A minibinder for a MerR-type helix-turn-helix protein from Massilia

A phenylalanine set among arginines marks one helix of the target, an HTH MerR-type domain-containing protein from Massilia. The binder is a 71-residue miniprotein with two helices, and at the outset it has no dependable placement on the target. All structures and effects on binding here are computed predictions, not measurements.

Target sequence: MNIGEAAKHSGVSAKMIRYYEGIGLVQRGQRSESGYRIYCESDLRILRFLRRARNVGFSIEEIRELLSPLANPAQRTAEARVLVQACIGELDRRIEQAVAMRDALNHLARTCDGKHKH

Starting binder: MMSEEEEKQAAIERLRGTAEALSDLELIYEDKYNKLGGGKHAEDKRKLAELISGLRFIKAAIRARIRALQQ

Predicted structure:
């Protein structure tokens, strides 16, 4: 499929697809006789991963490490440990934010004389 | 109260998005695993199997966290 179809099916804009190709996160595919790039299902899987991982806060370098086993699985360039540590850190951060917000609201309620003002 | 519930729902949606991204990565690793041939790739396949197992463990932990937030 062409880049426009790949963008539609992956949810990644054509501009971002070209960006990811330029930094090596998506393999440059074969070109058609007309010179446009050809994308396959494995390319779409990588593009969907990129979209979702970026949306939840993974950095480009974290994503590069997570995809690096595709080139050489025996090299120790990425570990499930990195993924676990990132997920634990995100979960802990969300808990801290919720607790901080609850504490701030309780303080405001006490400051407002406990009459349940706004 | 209202903004605390909104933050809880945002956390749940972010955790769901993370689980979806990890599911995409799991499929990517499985595809590589299945394309590797026989015995001379055994160490590569073992490493991929460890990564796949790790992703499944993380997803289970994420789903348990979502359930706890929904109670």
């Amino acid at each position: 499929m062409n880049i426009g179809e790949a963008a539609k099916h992956s949810g990644v804009s054509a501009k971002m697809i070209r960006y990811y190709e330029g930094i090596g996160l998506v393999q440059r595919g074969q070109r058609s006789e007309s010179g446009y790039r050809i994308y396959c299902e494995s390319d779409l899987r990588i593009l969907r991963f990129l979209r979702r991982a970026r949306n939840v806060g993974f950095s480009i370098e974290e994503i590069r490490e997570l995809l690096s086993p595709l080139a050489n699985p025996a090299q120790r360039t990425a570990e499930a440990r990195v993924l676990v540590q990132a997920c634990i850190g995100e979960l802990d951060r969300r808990i801290e934010q919720a607790v901080a917000m609850r504490d701030a609201l309780n303080h405001l309620a006490r400051t407002c004389d406990g009459k349940h003002k706004h | 109260m209202m903004s605390e519930e909104e933050e809880k729902q945002a956390a749940i949606e972010r955790l769901r998005g993370t689980a979806e991204a990890l599911s995409d990565l799991e499929l990517i690793y499985e595809d590589k695993y299945n394309k590797l041939g026989g015995g001379k790739h055994a160490e590569d396949k073992r490493k991929l199997a460890e990564l796949i197992s790790g992703l499944r463990f993380i997803k289970a932990a994420i789903r348990a966290r979502i359930r706890a937030l929904q109670q």

Each candidate is compared with the parent sequence, meaning the best design up to that point.

Candidate 1. Two mutations in the binder's first helix, Asp24 to Gly and Ile28 to Ala, replace residues whose contacts are unknown while the parent sequence lacks a settled position. The pair is computed to be unfavorable. Placement remains uncertain. Both mutations remove side-chain surface and glycine tends to loosen a helix, but their effects cannot be separated.

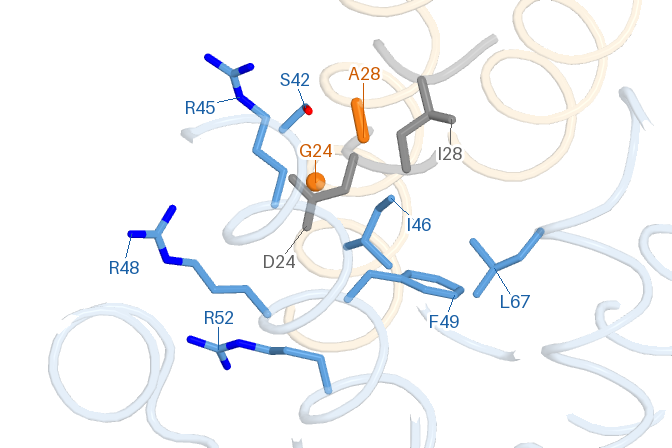
Asp24 to Gly and Ile28 to Ala near target Arg45, Ile46, Phe49 and Arg52, with old side chains gray, new ones orange and target residues blue. Only one of the repeated predictions is pictured each time, with dashes for its possible hydrogen bonds; the text follows the consensus of the predictions, so the two can differ.

Candidate 2. Binder Glu7 to Arg reverses a charge early in the first helix, where no partner can yet be assigned. The computed effect is neutral, and the parent sequence stands. Arg7 lies against target Val99 but also near the positive charge of target Arg102, so repulsion may cancel what the packing provides.

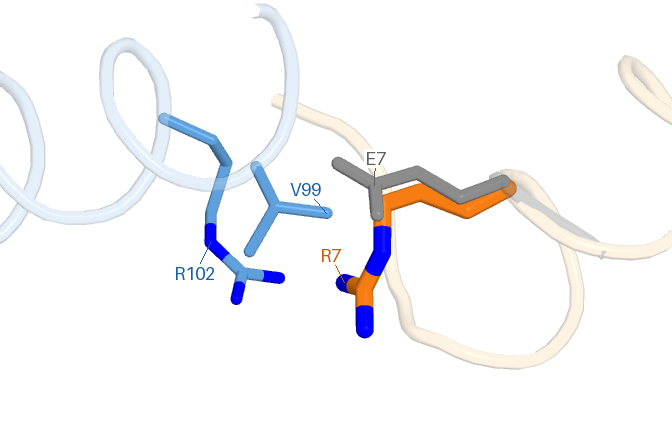
Glu7 to Arg beside target Val99 and Arg102, with the old binder laid onto the new pose.

Candidate 3. The binder takes Ala11 to Tyr in its first helix and Leu48 to Ala in its second, neither old residue having established contacts. Together they are computed to be unfavorable. No reliable complex emerges to show whether the added ring, the shortened leucine or both are responsible.

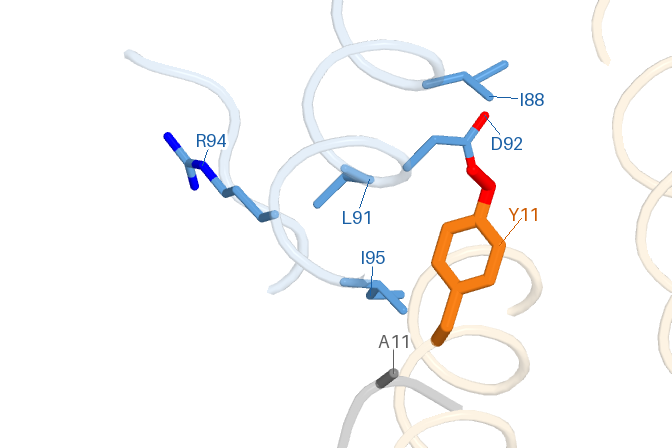
Ala11 to Tyr with target Ile88, Leu91, Asp92, Arg94 and Ile95.

Candidate 4. Met1 to Val alters the binder's amino-terminal loop, and Leu25 to Val its first helix; what either old residue touches is unresolved. The result is computed to be unfavorable. The binder is still not placed with confidence. Valine has less reach than leucine and suits a helix less well, though the terminal mutation may contribute too.

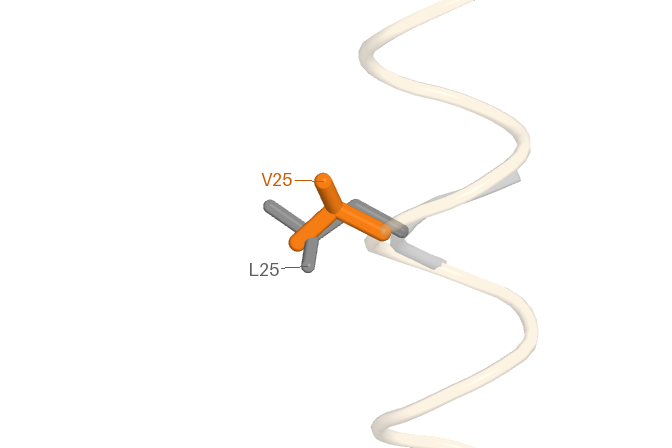
Leu25 to Val, with the old binder laid onto the new pose and no target residue close enough to draw.

Candidate 5. Glu4 to Asp and Leu22 to Pro both fall in the binder's first helix, at positions with no known partners. This combination is computed to be unfavorable and again yields no trustworthy arrangement. Proline lacks the backbone NH needed for helical hydrogen bonding and is a plausible cause, but it is not tested alone.

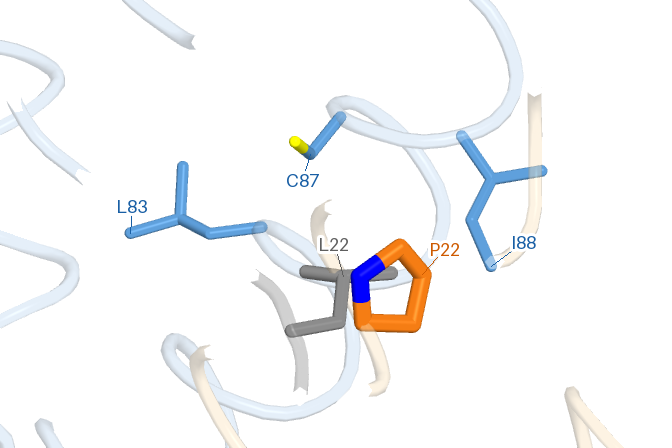
Leu22 to Pro with target Leu83, Cys87 and Ile88.

Candidate 6. Binder Leu25, its contacts still undefined, is mutated alone to Gln. The polar replacement is computed to be unfavorable. There is no dependable interface to inspect, but this result and the valine candidate are both consistent with a position that prefers leucine's size and nonpolar shape.

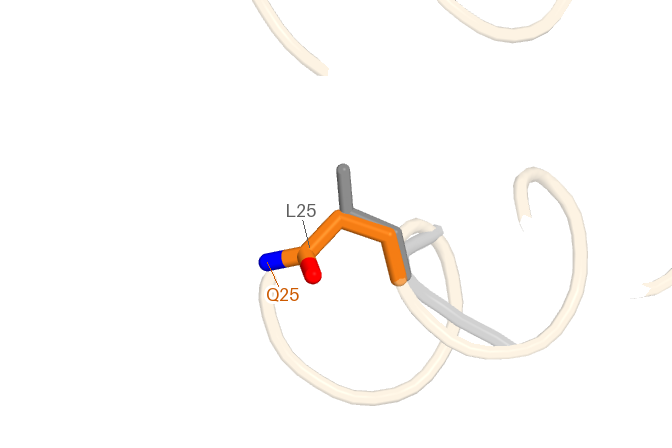
Leu25 to Gln, with the old binder laid onto the new pose and no target residue within drawing range.

Candidate 7. Asp31 to Tyr in the binder's first helix accompanies Lys47 to Glu in its second, with no contacts assignable to either original residue. The double mutation is computed to be unfavorable. One charge is removed and another reversed, but the position on the target stays uncertain and offers no explanation.

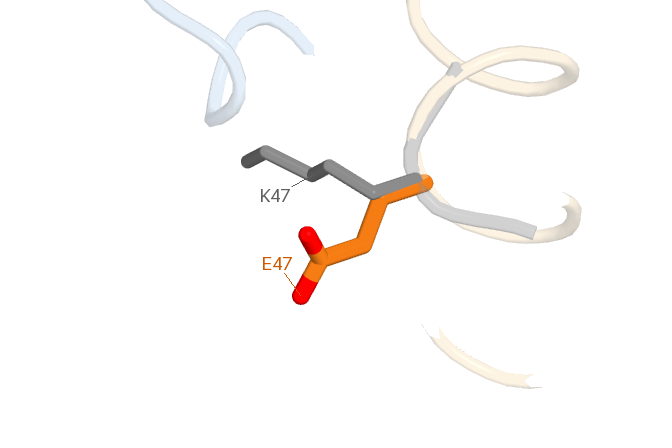
Lys47 to Glu, with the old binder laid onto the new pose and no target residue near enough to show.

Candidate 8. Binder Leu22 to Lys puts a charge in the first helix, in place of a leucine whose partners remain unknown. It is computed to be unfavorable, and the binder again fails to settle. Since lysine is comfortable in helices, the loss of a nonpolar side chain is a likelier reason, and one that could also apply to the proline candidate.

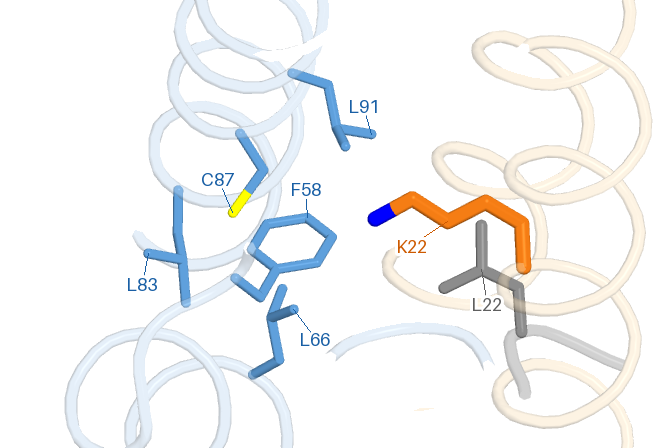
Leu22 to Lys with target Phe58, Leu66, Leu83, Cys87 and Leu91.

Candidate 9. Met1 to Gly removes the binder's first side chain, and Ile28 to Val shortens a first-helix residue by one carbon; neither has defined contacts beforehand. The pair is computed to be favorable and becomes the parent sequence. The binder now has a definite position, with Val28 nestled against target Arg45, Ile46 and Leu70, while Gly1 only grazes target Asn106 and Arg110. A compact branched group may suit this largely nonpolar patch, which the alanine of candidate 1 might underfill. Neither mutation is isolated, however, so the gain belongs to the pair.

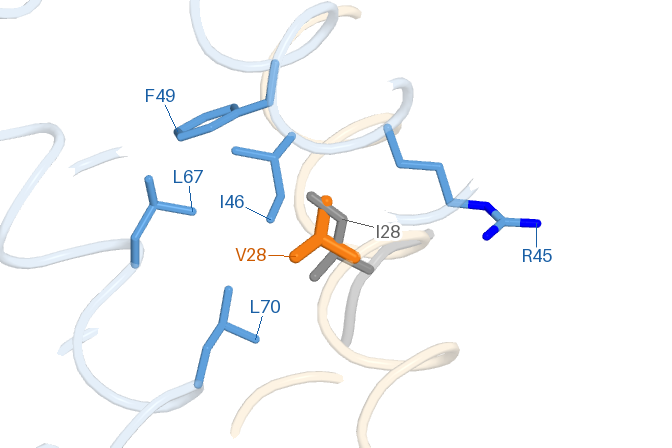
Ile28 to Val among target Arg45, Ile46, Phe49, Leu67 and Leu70.

Candidate 10. Asp44 to His changes a residue in the binder's second helix that rests on target Pro73 and hydrogen-bonds to the backbone of target Ala74. The mutation is computed to be favorable and is carried forward. His44 keeps the Pro73 contact but bonds to the backbone of target Pro69 instead, and the binder shifts on the target. Histidine can donate a hydrogen bond to a carbonyl while offering a flat ring to proline, which may explain the gain, although the repositioning could also contribute.

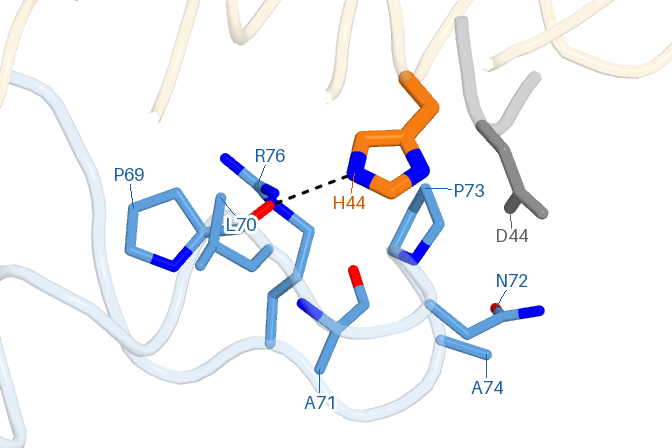
Asp44 to His beside the target segment from Pro69 to Ala74, with Arg76.

Candidate 11. Binder Leu25 to Met replaces a first-helix side chain that packs against target Phe49 and Leu66. Though chemically conservative, the exchange is computed to be strongly unfavorable. The binder loses its defined placement. Methionine is nonpolar but unbranched and flexible, so the failures of Met, Gln and, less conclusively, Val suggest that this patch selects for the shape of leucine.

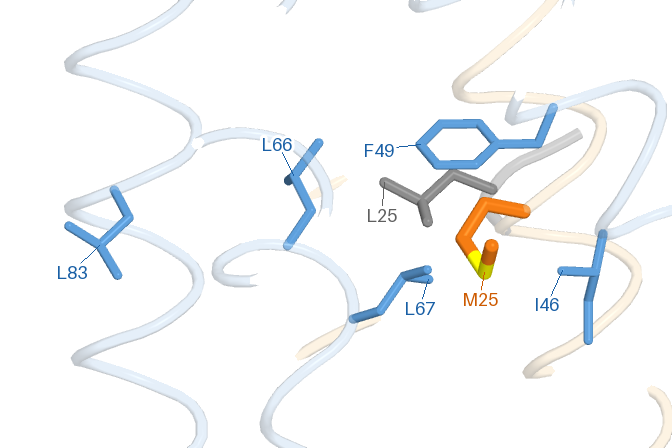
Leu25 to Met with target Ile46, Phe49, Leu66, Leu67 and Leu83.

Candidate 12. In the binder's second helix, Leu51 touches target Pro69 and is mutated to Trp. The larger residue is computed to be unfavorable. Trp51 retains Pro69 and also reaches target Ala80, Leu83 and Val84; the binder moves, and its Ile58 picks up target Ile88. These added contacts do not explain the decline. The indole may force the helices into a poorer overall fit.

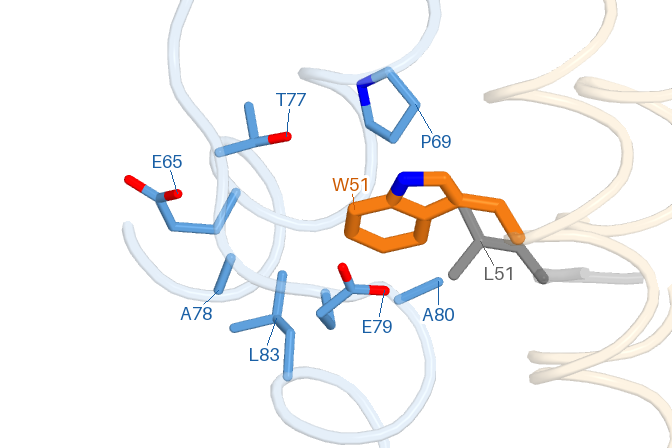
Leu51 to Trp with target Glu65, Pro69, Thr77, Ala80 and Leu83.

Candidate 13. Binder Asp24 to Val exchanges a first-helix residue that lies against target Arg48, Phe49 and Arg52 and forms a salt bridge with Arg52. The effect is computed to be strongly unfavorable, with no reliable placement left. Valine cannot pair with arginine, so the missing carboxylate is the likely cause. The glycine in candidate 1 lacks that group as well.

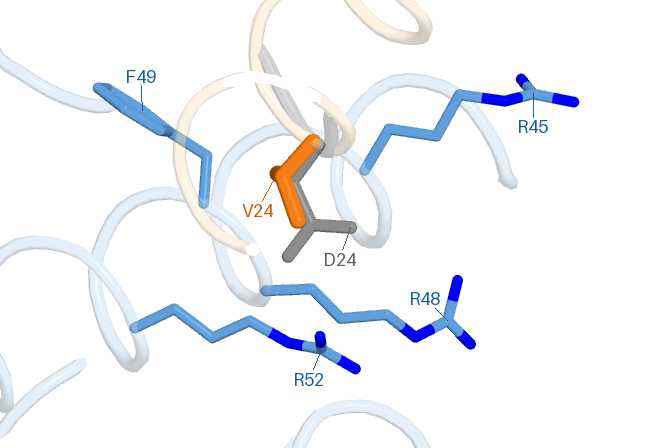
Asp24 to Val near target Arg45, Arg48, Phe49 and Arg52, with the variant laid onto the earlier design's pose.

Candidate 14. Ala21 to Gln lengthens a side chain in the binder's first helix that sits against target Arg52 and Ala53. This mutation is computed to be strongly unfavorable. The complex is no longer well defined. An alanine touching another alanine implies closely approaching helices, and there is probably too little room between them for glutamine.

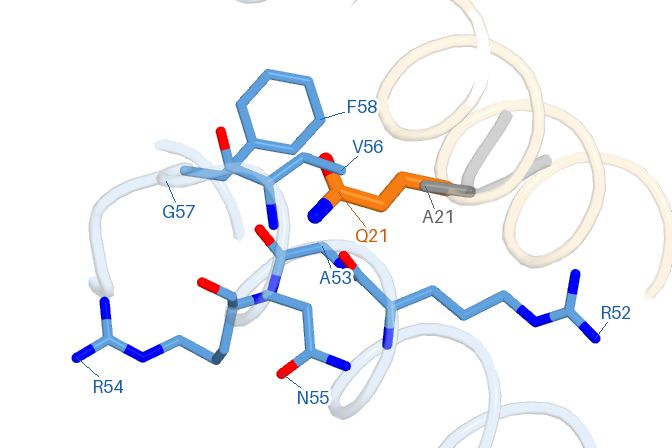
Ala21 to Gln beside target Arg52 through Phe58, with the variant laid onto the earlier design's pose.

Candidate 15. The binder receives Tyr29 to Trp and Lys47 to Asp. Tyr29, in the first helix, hydrogen-bonds to the backbone of target Leu66 and leans on target Pro69, whereas Lys47, in the second, has no persistent partner on the target. Jointly the mutations are computed to be strongly unfavorable, and the placement becomes uncertain. Losing the tyrosine hydroxyl is a plausible reason. However, candidate 7 also puts an acid at position 47 and also declines, so that mutation cannot be cleared.

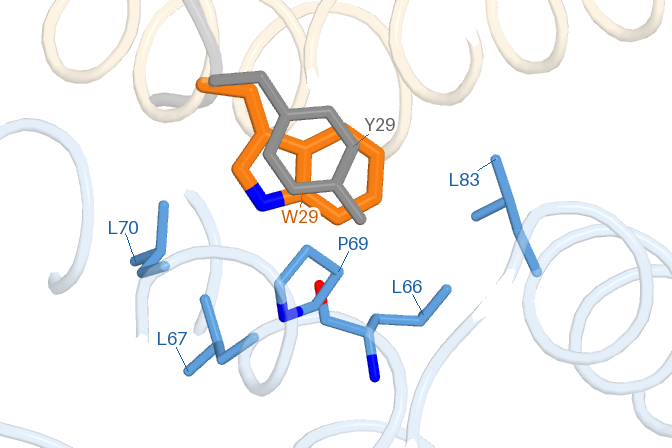
Tyr29 to Trp near target Leu66, Leu67, Pro69, Leu70 and Leu83, with the variant laid onto the earlier design's pose.

Candidate 16. Binder Leu55 to Phe enlarges a second-helix residue that makes no lasting contact with the target. It is computed to be strongly unfavorable, and the binder no longer docks convincingly. No lost contact of Leu55 accounts for this. The rigid ring might disturb packing between the binder's own helices or crowd the target surface.

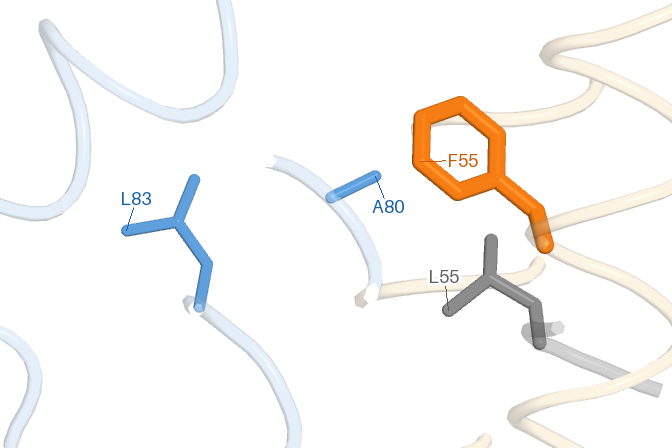
Leu55 to Phe with target Ala80 and Leu83.

Candidate 17. Ile58 to Thr makes a residue in the binder's second helix smaller and more polar, at a point where it touches target Val84. The mutation is computed to be strongly favorable and is kept. Thr58 holds on to Val84 and adds target Arg81. Farther away, binder Glu4 gains packing on target Val99 and a salt bridge with target Arg102, binder Glu7 meets target Arg94, and binder Tyr29 loses its packing on target Pro69. Threonine preserves isoleucine's branching with less bulk, which may let the binder seat better along its length and suit the polar neighborhood of Arg81.

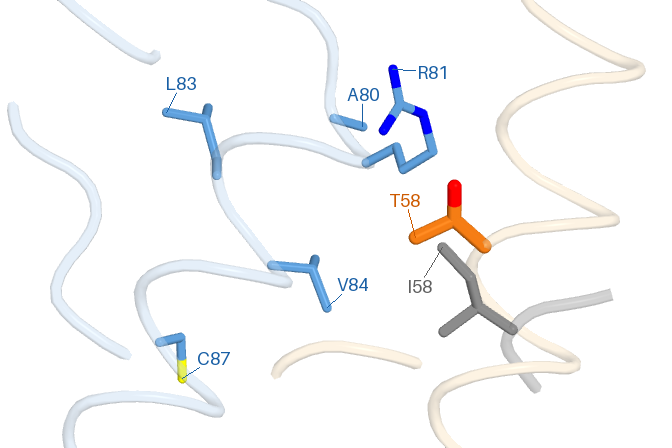
Ile58 to Thr with target Ala80, Arg81, Leu83, Val84 and Cys87.

Candidate 17 is the best design overall, combining Met1 to Gly, Ile28 to Val, Asp44 to His and Ile58 to Thr. Its predicted binding is far better than that of the starting binder, and its interface is modelled with confidence.

Final binder: GMSEEEEKQAAIERLRGTAEALSDLELVYEDKYNKLGGGKHAEHKRKLAELISGLRFTKAAIRARIRALQQ

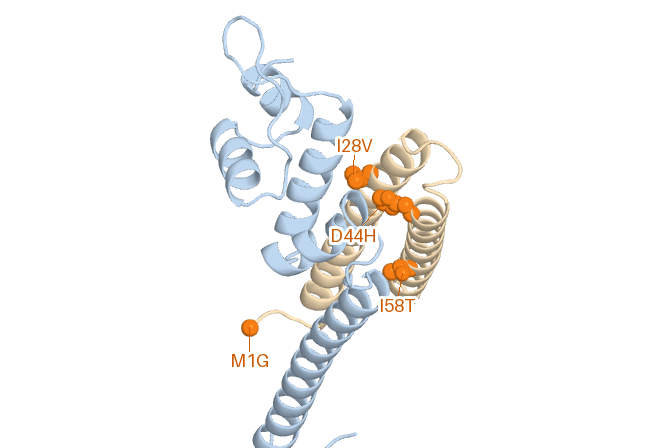
The whole final complex, with the target pale blue, the binder pale orange and side chains that differ from the start shown as orange spheres.

On the binder's first helix, the predictions favor a small Ala21 against target Arg52 and Ala53, an acidic Asp24 paired with target Arg52, and leucine at position 25 against target Phe49 and Leu66. Binder Val28 covers target Ile46 and Leu70, and binder Tyr29 bonds to the backbone of target Leu66, though neither is tested alone. On the second helix, the predictions favor His44 at target Pro69 and Pro73, leucine at position 51 on target Pro69, and the compact Thr58 at target Arg81 and Val84.

Further modelled contacts, less directly tested, extend this interface. Binder Ala11 and Leu15 meet target Leu91, while binder Leu15 and Ile62 meet target Ile88 and Val84, respectively. Binder Arg14 and Lys32 hydrogen-bond to the backbones of target Val56 and Leu70. Salt bridges join binder Glu4 to target Arg102, binder Asp31 to target Arg45, and binder Arg65 to target Asp92.

The predictions disfavor added bulk at binder positions 21, 51 and 55, removal of the acid at 24, and the replacements tried for the leucines at 22 and 25. They favor closely fitting side chains of modest size on the target's nonpolar patches, with acids facing several of its arginines.